Client: The target is a hemerythrin-like domain-containing protein from unclassified Candidatus Epulonipiscium.

Target sequence: MIKWQDSYKVGIDMVDEQHKVLFDIVIQTEHILNQYAYDKYDSIIELLQKLKEYTIFHFEQEEEIMIKANYNKFFEHKVLHTDFIEKLEELVGGVDIQTDDEVIKNILIFLIEWLTEHILKVDKNMAKKISDI

Starting antibody Fv, numbered sequentially along each chain: VH: QVQLQESGPGLVKPSETLSLTCSISGVSFFSNYFSWIRQSPGKGLEWIGYIFIPGRTKYNPSLKSRLTISVDTSKNQFSLKITSVTAADTAVYYCASEDFVYLTGFDYWGQGTPVTVSS VL: EIVLTQSPATLSVSPGGRASLSCRASQSVRNSFSWYQQKPGQAPRLVIYGGSNLATDISPRFSGSRSGTDFNLTISRMQSGDFAVYFCQQSLNRLNTFGQGTKLEIK

Consultant: Every structure and binding effect discussed here is a computational prediction, not a measurement.

Client: What does heavy-chain Y33W do?

Consultant: Computed binding goes down sharply. Y33, in CDR-H1, only grazes target K50, yet tryptophan leaves the complex without a reliable model. The larger ring may crowd the neighboring loops.

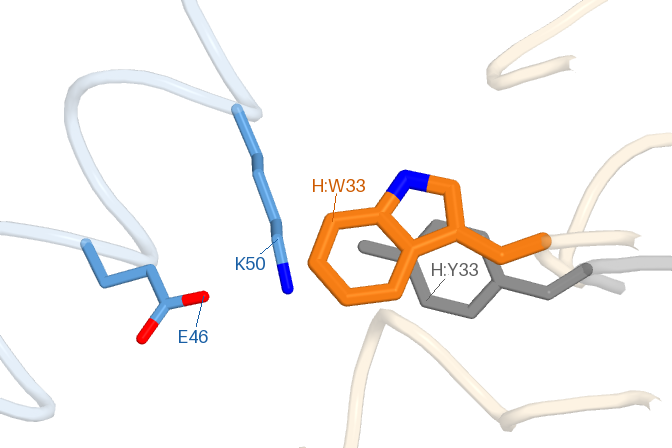
Heavy-chain Y33W near target E46 and K50, with the old side chain gray, the new one orange and target residues blue. Dashes in these pictures mark polar contacts in a single prediction; a bond that most other predictions lack is treated as absent in the text.

Client: And heavy-chain I53L?

Consultant: This design is predicted to bind more tightly and becomes the incumbent. The CDR-H2 isoleucine rests against target F57, while leucine makes no consistent contact, so the contacts don't explain the gain.

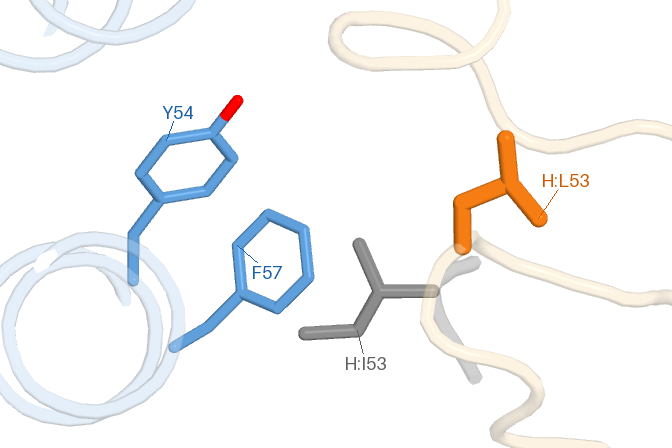
Heavy-chain I53L with target Y54 and F57.

Client: What about heavy-chain S28G?

Consultant: The calculation strongly favors it, and it carries forward. Serine's hydrogen bond to target E17 disappears, but the backbone of heavy-chain F29, F30 and S31 now bonds to that glutamate. Glycine probably lets CDR-H1 settle around the carboxylate, a natural partner for backbone NH groups.

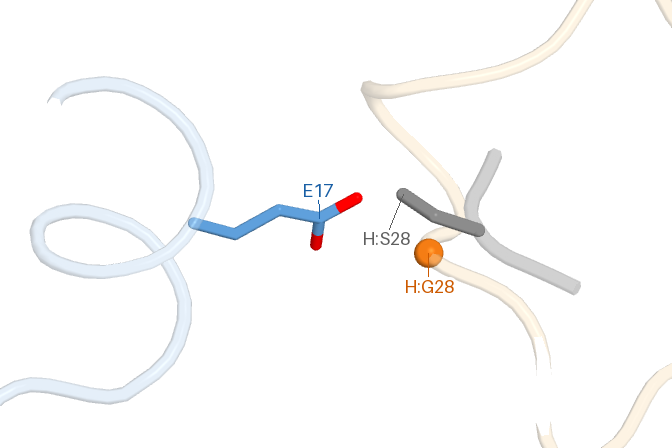
Heavy-chain S28G beside target E17.

Client: How does heavy-chain Y33R fare?

Consultant: It is predicted to bind much more weakly than the incumbent. Where tyrosine brushes target K50, arginine puts one positive charge near another. Repulsion may add to the cost of losing the tyrosine.

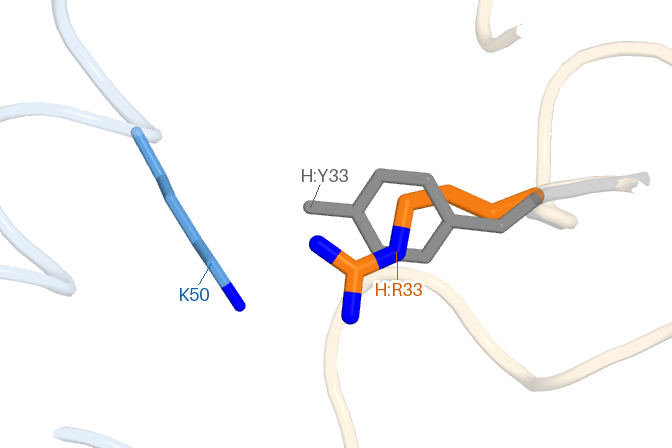
Heavy-chain Y33R beside target K50.

Client: What happens with heavy-chain P54Y?

Consultant: Computed binding falls a long way. Both side chains lie against target F57, and heavy-chain L53 even gains contact with target Y54, so the contacts offer no clear cause. A large ring may fit this part of CDR-H2 poorly.

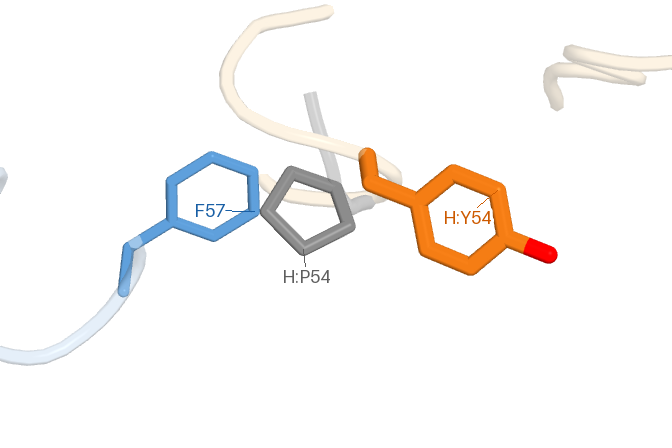
Heavy-chain P54Y with target F57.

Client: What about heavy-chain S31D/L53I/P54I with light-chain R30P?

Consultant: The set is heavily disfavored by the calculation, and no dependable binding arrangement emerges. In the incumbent, heavy-chain S31 hydrogen-bonds to target E17, and light-chain R30 forms salt bridges with target D42 and E46. Aspartate could repel E17, and proline cannot make those bridges. Both heavy-chain residues beside target F57 also change, so no single mutation can be blamed.

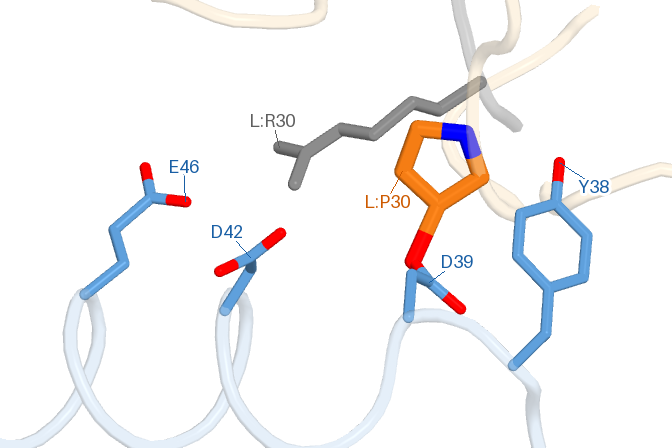
Light-chain R30P with target Y38, D39, D42 and E46.

Client: And heavy-chain V101I?

Consultant: Computed binding goes down. Either residue at this CDR-H3 position sits against target D24, I25 and Q28. With isoleucine, heavy-chain Y102 loses its hydrogen bond and packing with D24, despite new contacts elsewhere. The extra carbon may nudge that neighbor out of place.

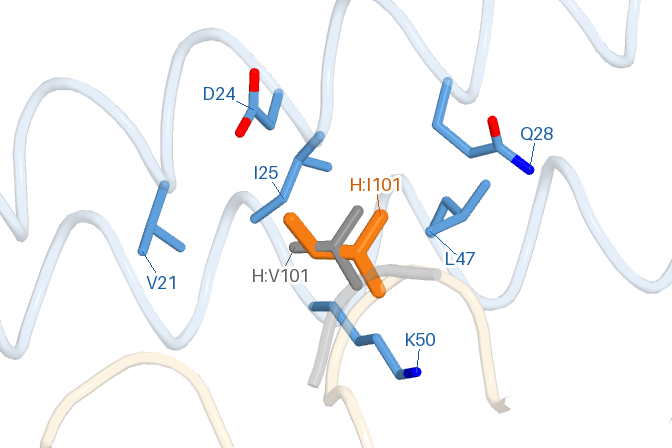
Heavy-chain V101I among target V21, D24, I25 and Q28.

Client: What does heavy-chain G28E do?

Consultant: The design is predicted to bind far more weakly. Glycine hardly reaches target E17, whereas glutamate presses a like charge against it. Heavy-chain S31 loses its hydrogen bonds to E17, and heavy-chain F30 its contact with target Q18. Both bulk and charge probably disturb the loop's hold.

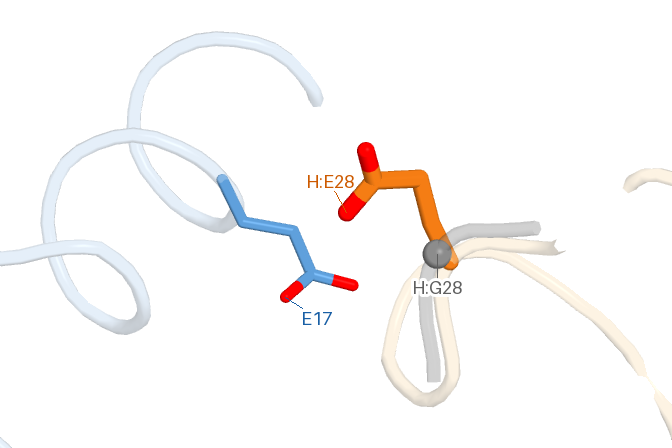
Heavy-chain G28E beside target E17.

Client: How about light-chain G51A?

Consultant: Computed binding is essentially unchanged, so the incumbent stays. Neither residue at this CDR-L2 position keeps contact with the target.

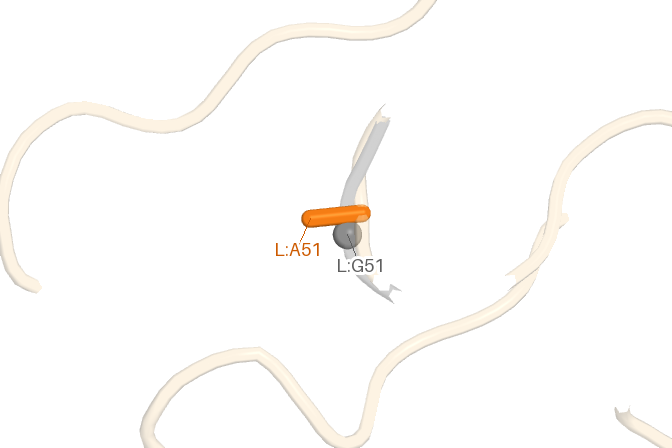
Light-chain G51A, with no target residue close enough to draw.

Client: What about heavy-chain S31A/F52Y/P54L with light-chain N96L?

Consultant: The calculation finds little difference, and the set is not kept. On the heavy chain, A31 gives up the hydrogen bonds to target E17, Y52 trades contact with target Y54 for a hydrogen bond to target E53, and L54 stays against target F57. Light-chain position 96 remains out of contact. Gains and losses may cancel.

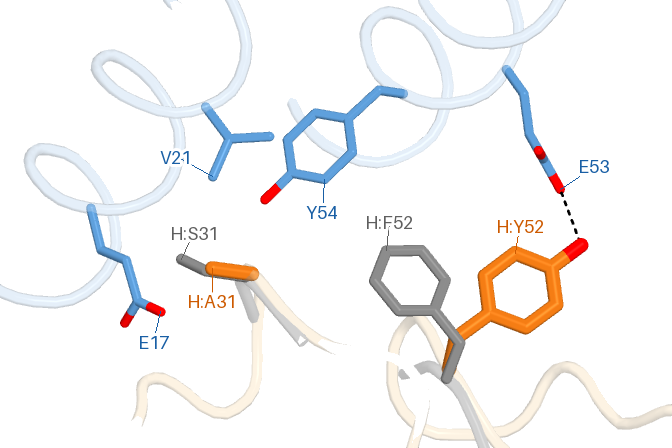
Heavy-chain S31A/F52Y with target E17, V21, E53 and Y54.

Client: And heavy-chain F52Y alone?

Consultant: Computed binding holds about level, leaving the incumbent in place. The new hydroxyl bonds to target E53, but the ring no longer leans on target Y54. That looks like an even exchange.

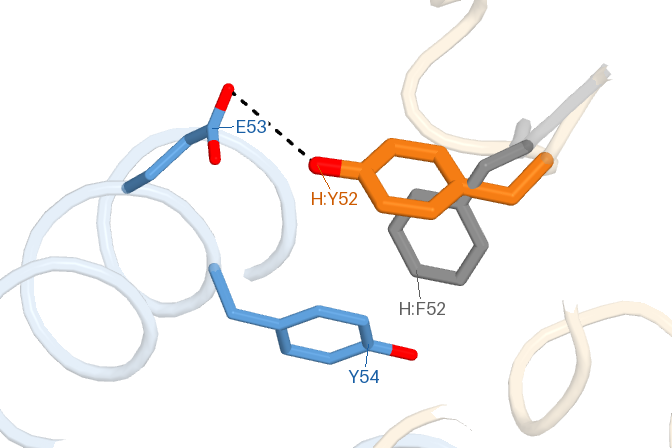
Heavy-chain F52Y with target E53 and Y54.

Client: How does heavy-chain F52Y/P54A with light-chain S32R/S91D fare?

Consultant: It is predicted to bind more tightly, and the whole set enters the incumbent. Light-chain R32, in CDR-L1, forms a salt bridge with target E46 where serine had no lasting contact, while light-chain D91 makes none. Heavy-chain Y52 bonds to target E53, A54 keeps the contact with target F57, and L53 settles against target E53 and Y54. The salt bridge is a plausible contributor, but only F52Y has a separate comparison, and that is neutral.

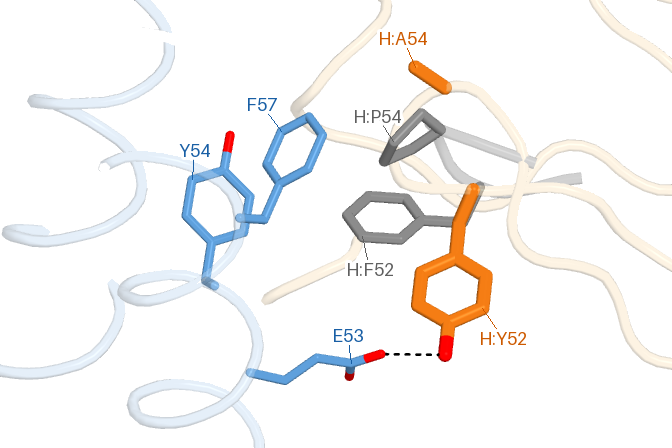
Heavy-chain F52Y/P54A with target E53, Y54 and F57.

Client: What happens with light-chain R32K?

Consultant: The calculation has no real preference, so arginine stays. Lysine keeps the salt bridge to target E46, suggesting that either positive side chain serves.

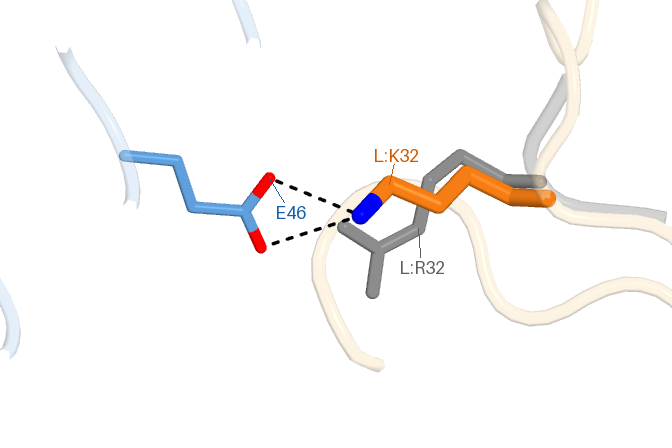
Light-chain R32K beside target E46.

Client: And heavy-chain Y33Q?

Consultant: The calculation disfavors it. The faint contact with target K50 goes, although light-chain R94 gains a salt bridge to target E53. Since tryptophan, arginine and glutamine all lower computed binding, tyrosine's particular shape may support the surrounding loops.

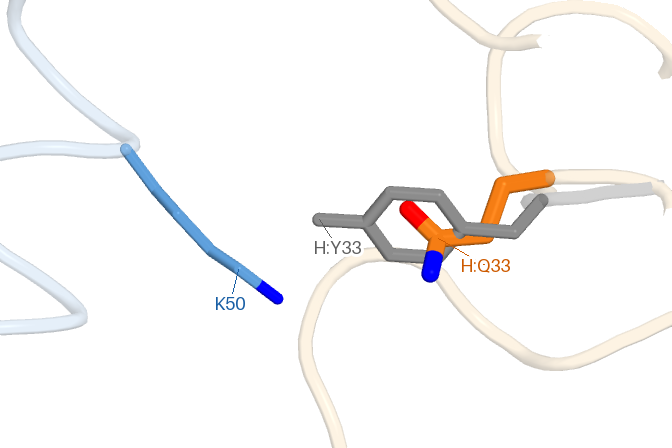
Heavy-chain Y33Q near target K50.

Client: What about heavy-chain Y52K/L53V/R56H/F100D?

Consultant: Computed binding drops steeply, and the complex cannot be modelled with confidence. In the incumbent, Y52 and R56 hold target E53 by a hydrogen bond and a salt bridge, L53 lies along target E53, Y54 and F57, and F100 rests on target K50 and Y54. The set removes aromatic surface and puts a charge into a packing site, though the individual effects can't be separated.

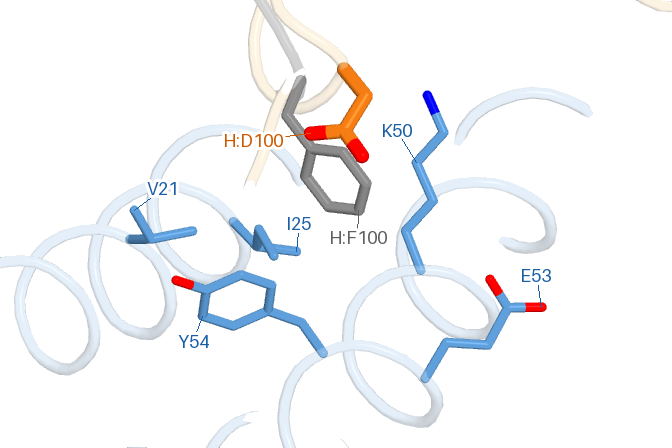
Heavy-chain F100D with target V21, I25, K50, E53 and Y54.

Client: How about heavy-chain S31A/L103D/F106L with light-chain G51A?

Consultant: Computed binding scarcely moves, and the incumbent stands. Heavy-chain A31 keeps the backbone bond to target E17 but loses the side-chain one. Heavy-chain D103 turns a glancing contact with target K50 into a salt bridge, yet sits near the like charge of target E46, which may offset it. Heavy-chain L106 and light-chain A51 stay clear of the target.

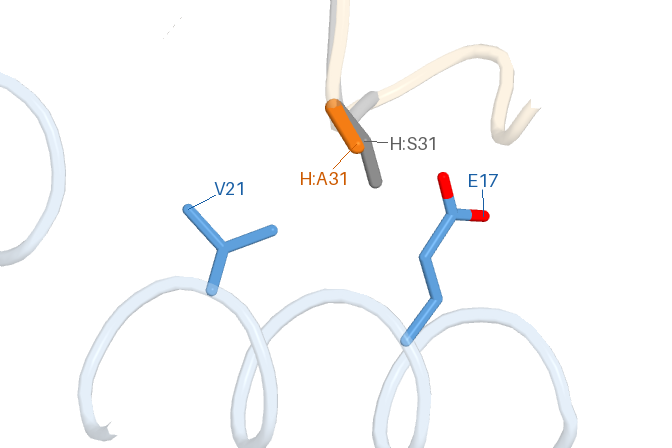
Heavy-chain S31A with target E17 and V21.

Client: Which design is best overall?

Consultant: The one carrying heavy-chain S28G/F52Y/I53L/P54A and light-chain S32R/S91D. It is predicted to bind much more tightly than the start, with a confidently modelled interface.

Its sequence: VH: QVQLQESGPGLVKPSETLSLTCSISGVGFFSNYFSWIRQSPGKGLEWIGYIYLAGRTKYNPSLKSRLTISVDTSKNQFSLKITSVTAADTAVYYCASEDFVYLTGFDYWGQGTPVTVSS VL: EIVLTQSPATLSVSPGGRASLSCRASQSVRNRFSWYQQKPGQAPRLVIYGGSNLATDISPRFSGSRSGTDFNLTISRMQSGDFAVYFCQQDLNRLNTFGQGTKLEIK

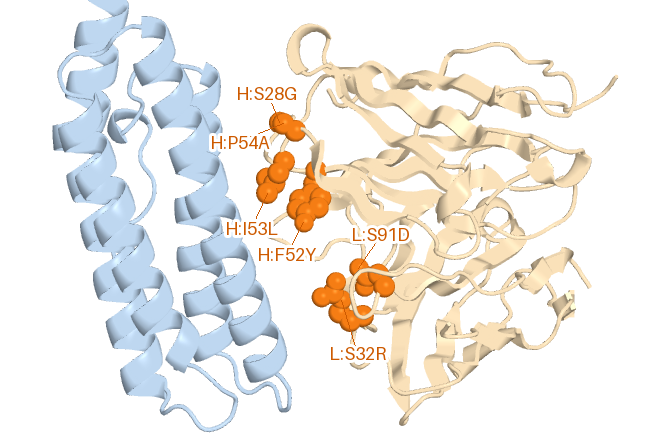
The whole final complex, with the target pale blue, the binder pale orange and side chains that differ from the start as orange spheres.

Client: What does this target want from a binder?

Consultant: The predictions favor glycine at heavy-chain 28, apparently letting the backbone of residues 29 to 31 cradle target E17. They also favor nonpolar side chains along the target's helices. In the best model, heavy-chain F30 covers target M14, Q18 and F57, heavy-chain L53 and A54 share F57, and heavy-chain F100 lies on target K50 and Y54. Heavy-chain V101 and Y102 meet the patch around target D24 and Q28.

The target's acidic residues have complementary partners: heavy-chain Y52 and R56 for E53, light-chain R30 for D42, and arginine or lysine at light-chain 32 for E46. Phenylalanine does about as well at heavy-chain 52.

On the heavy chain, the predictions favor keeping tyrosine at 33 and valine at 101, and avoiding tyrosine at 54, a negative charge beside target E17 or a positive one beside target K50.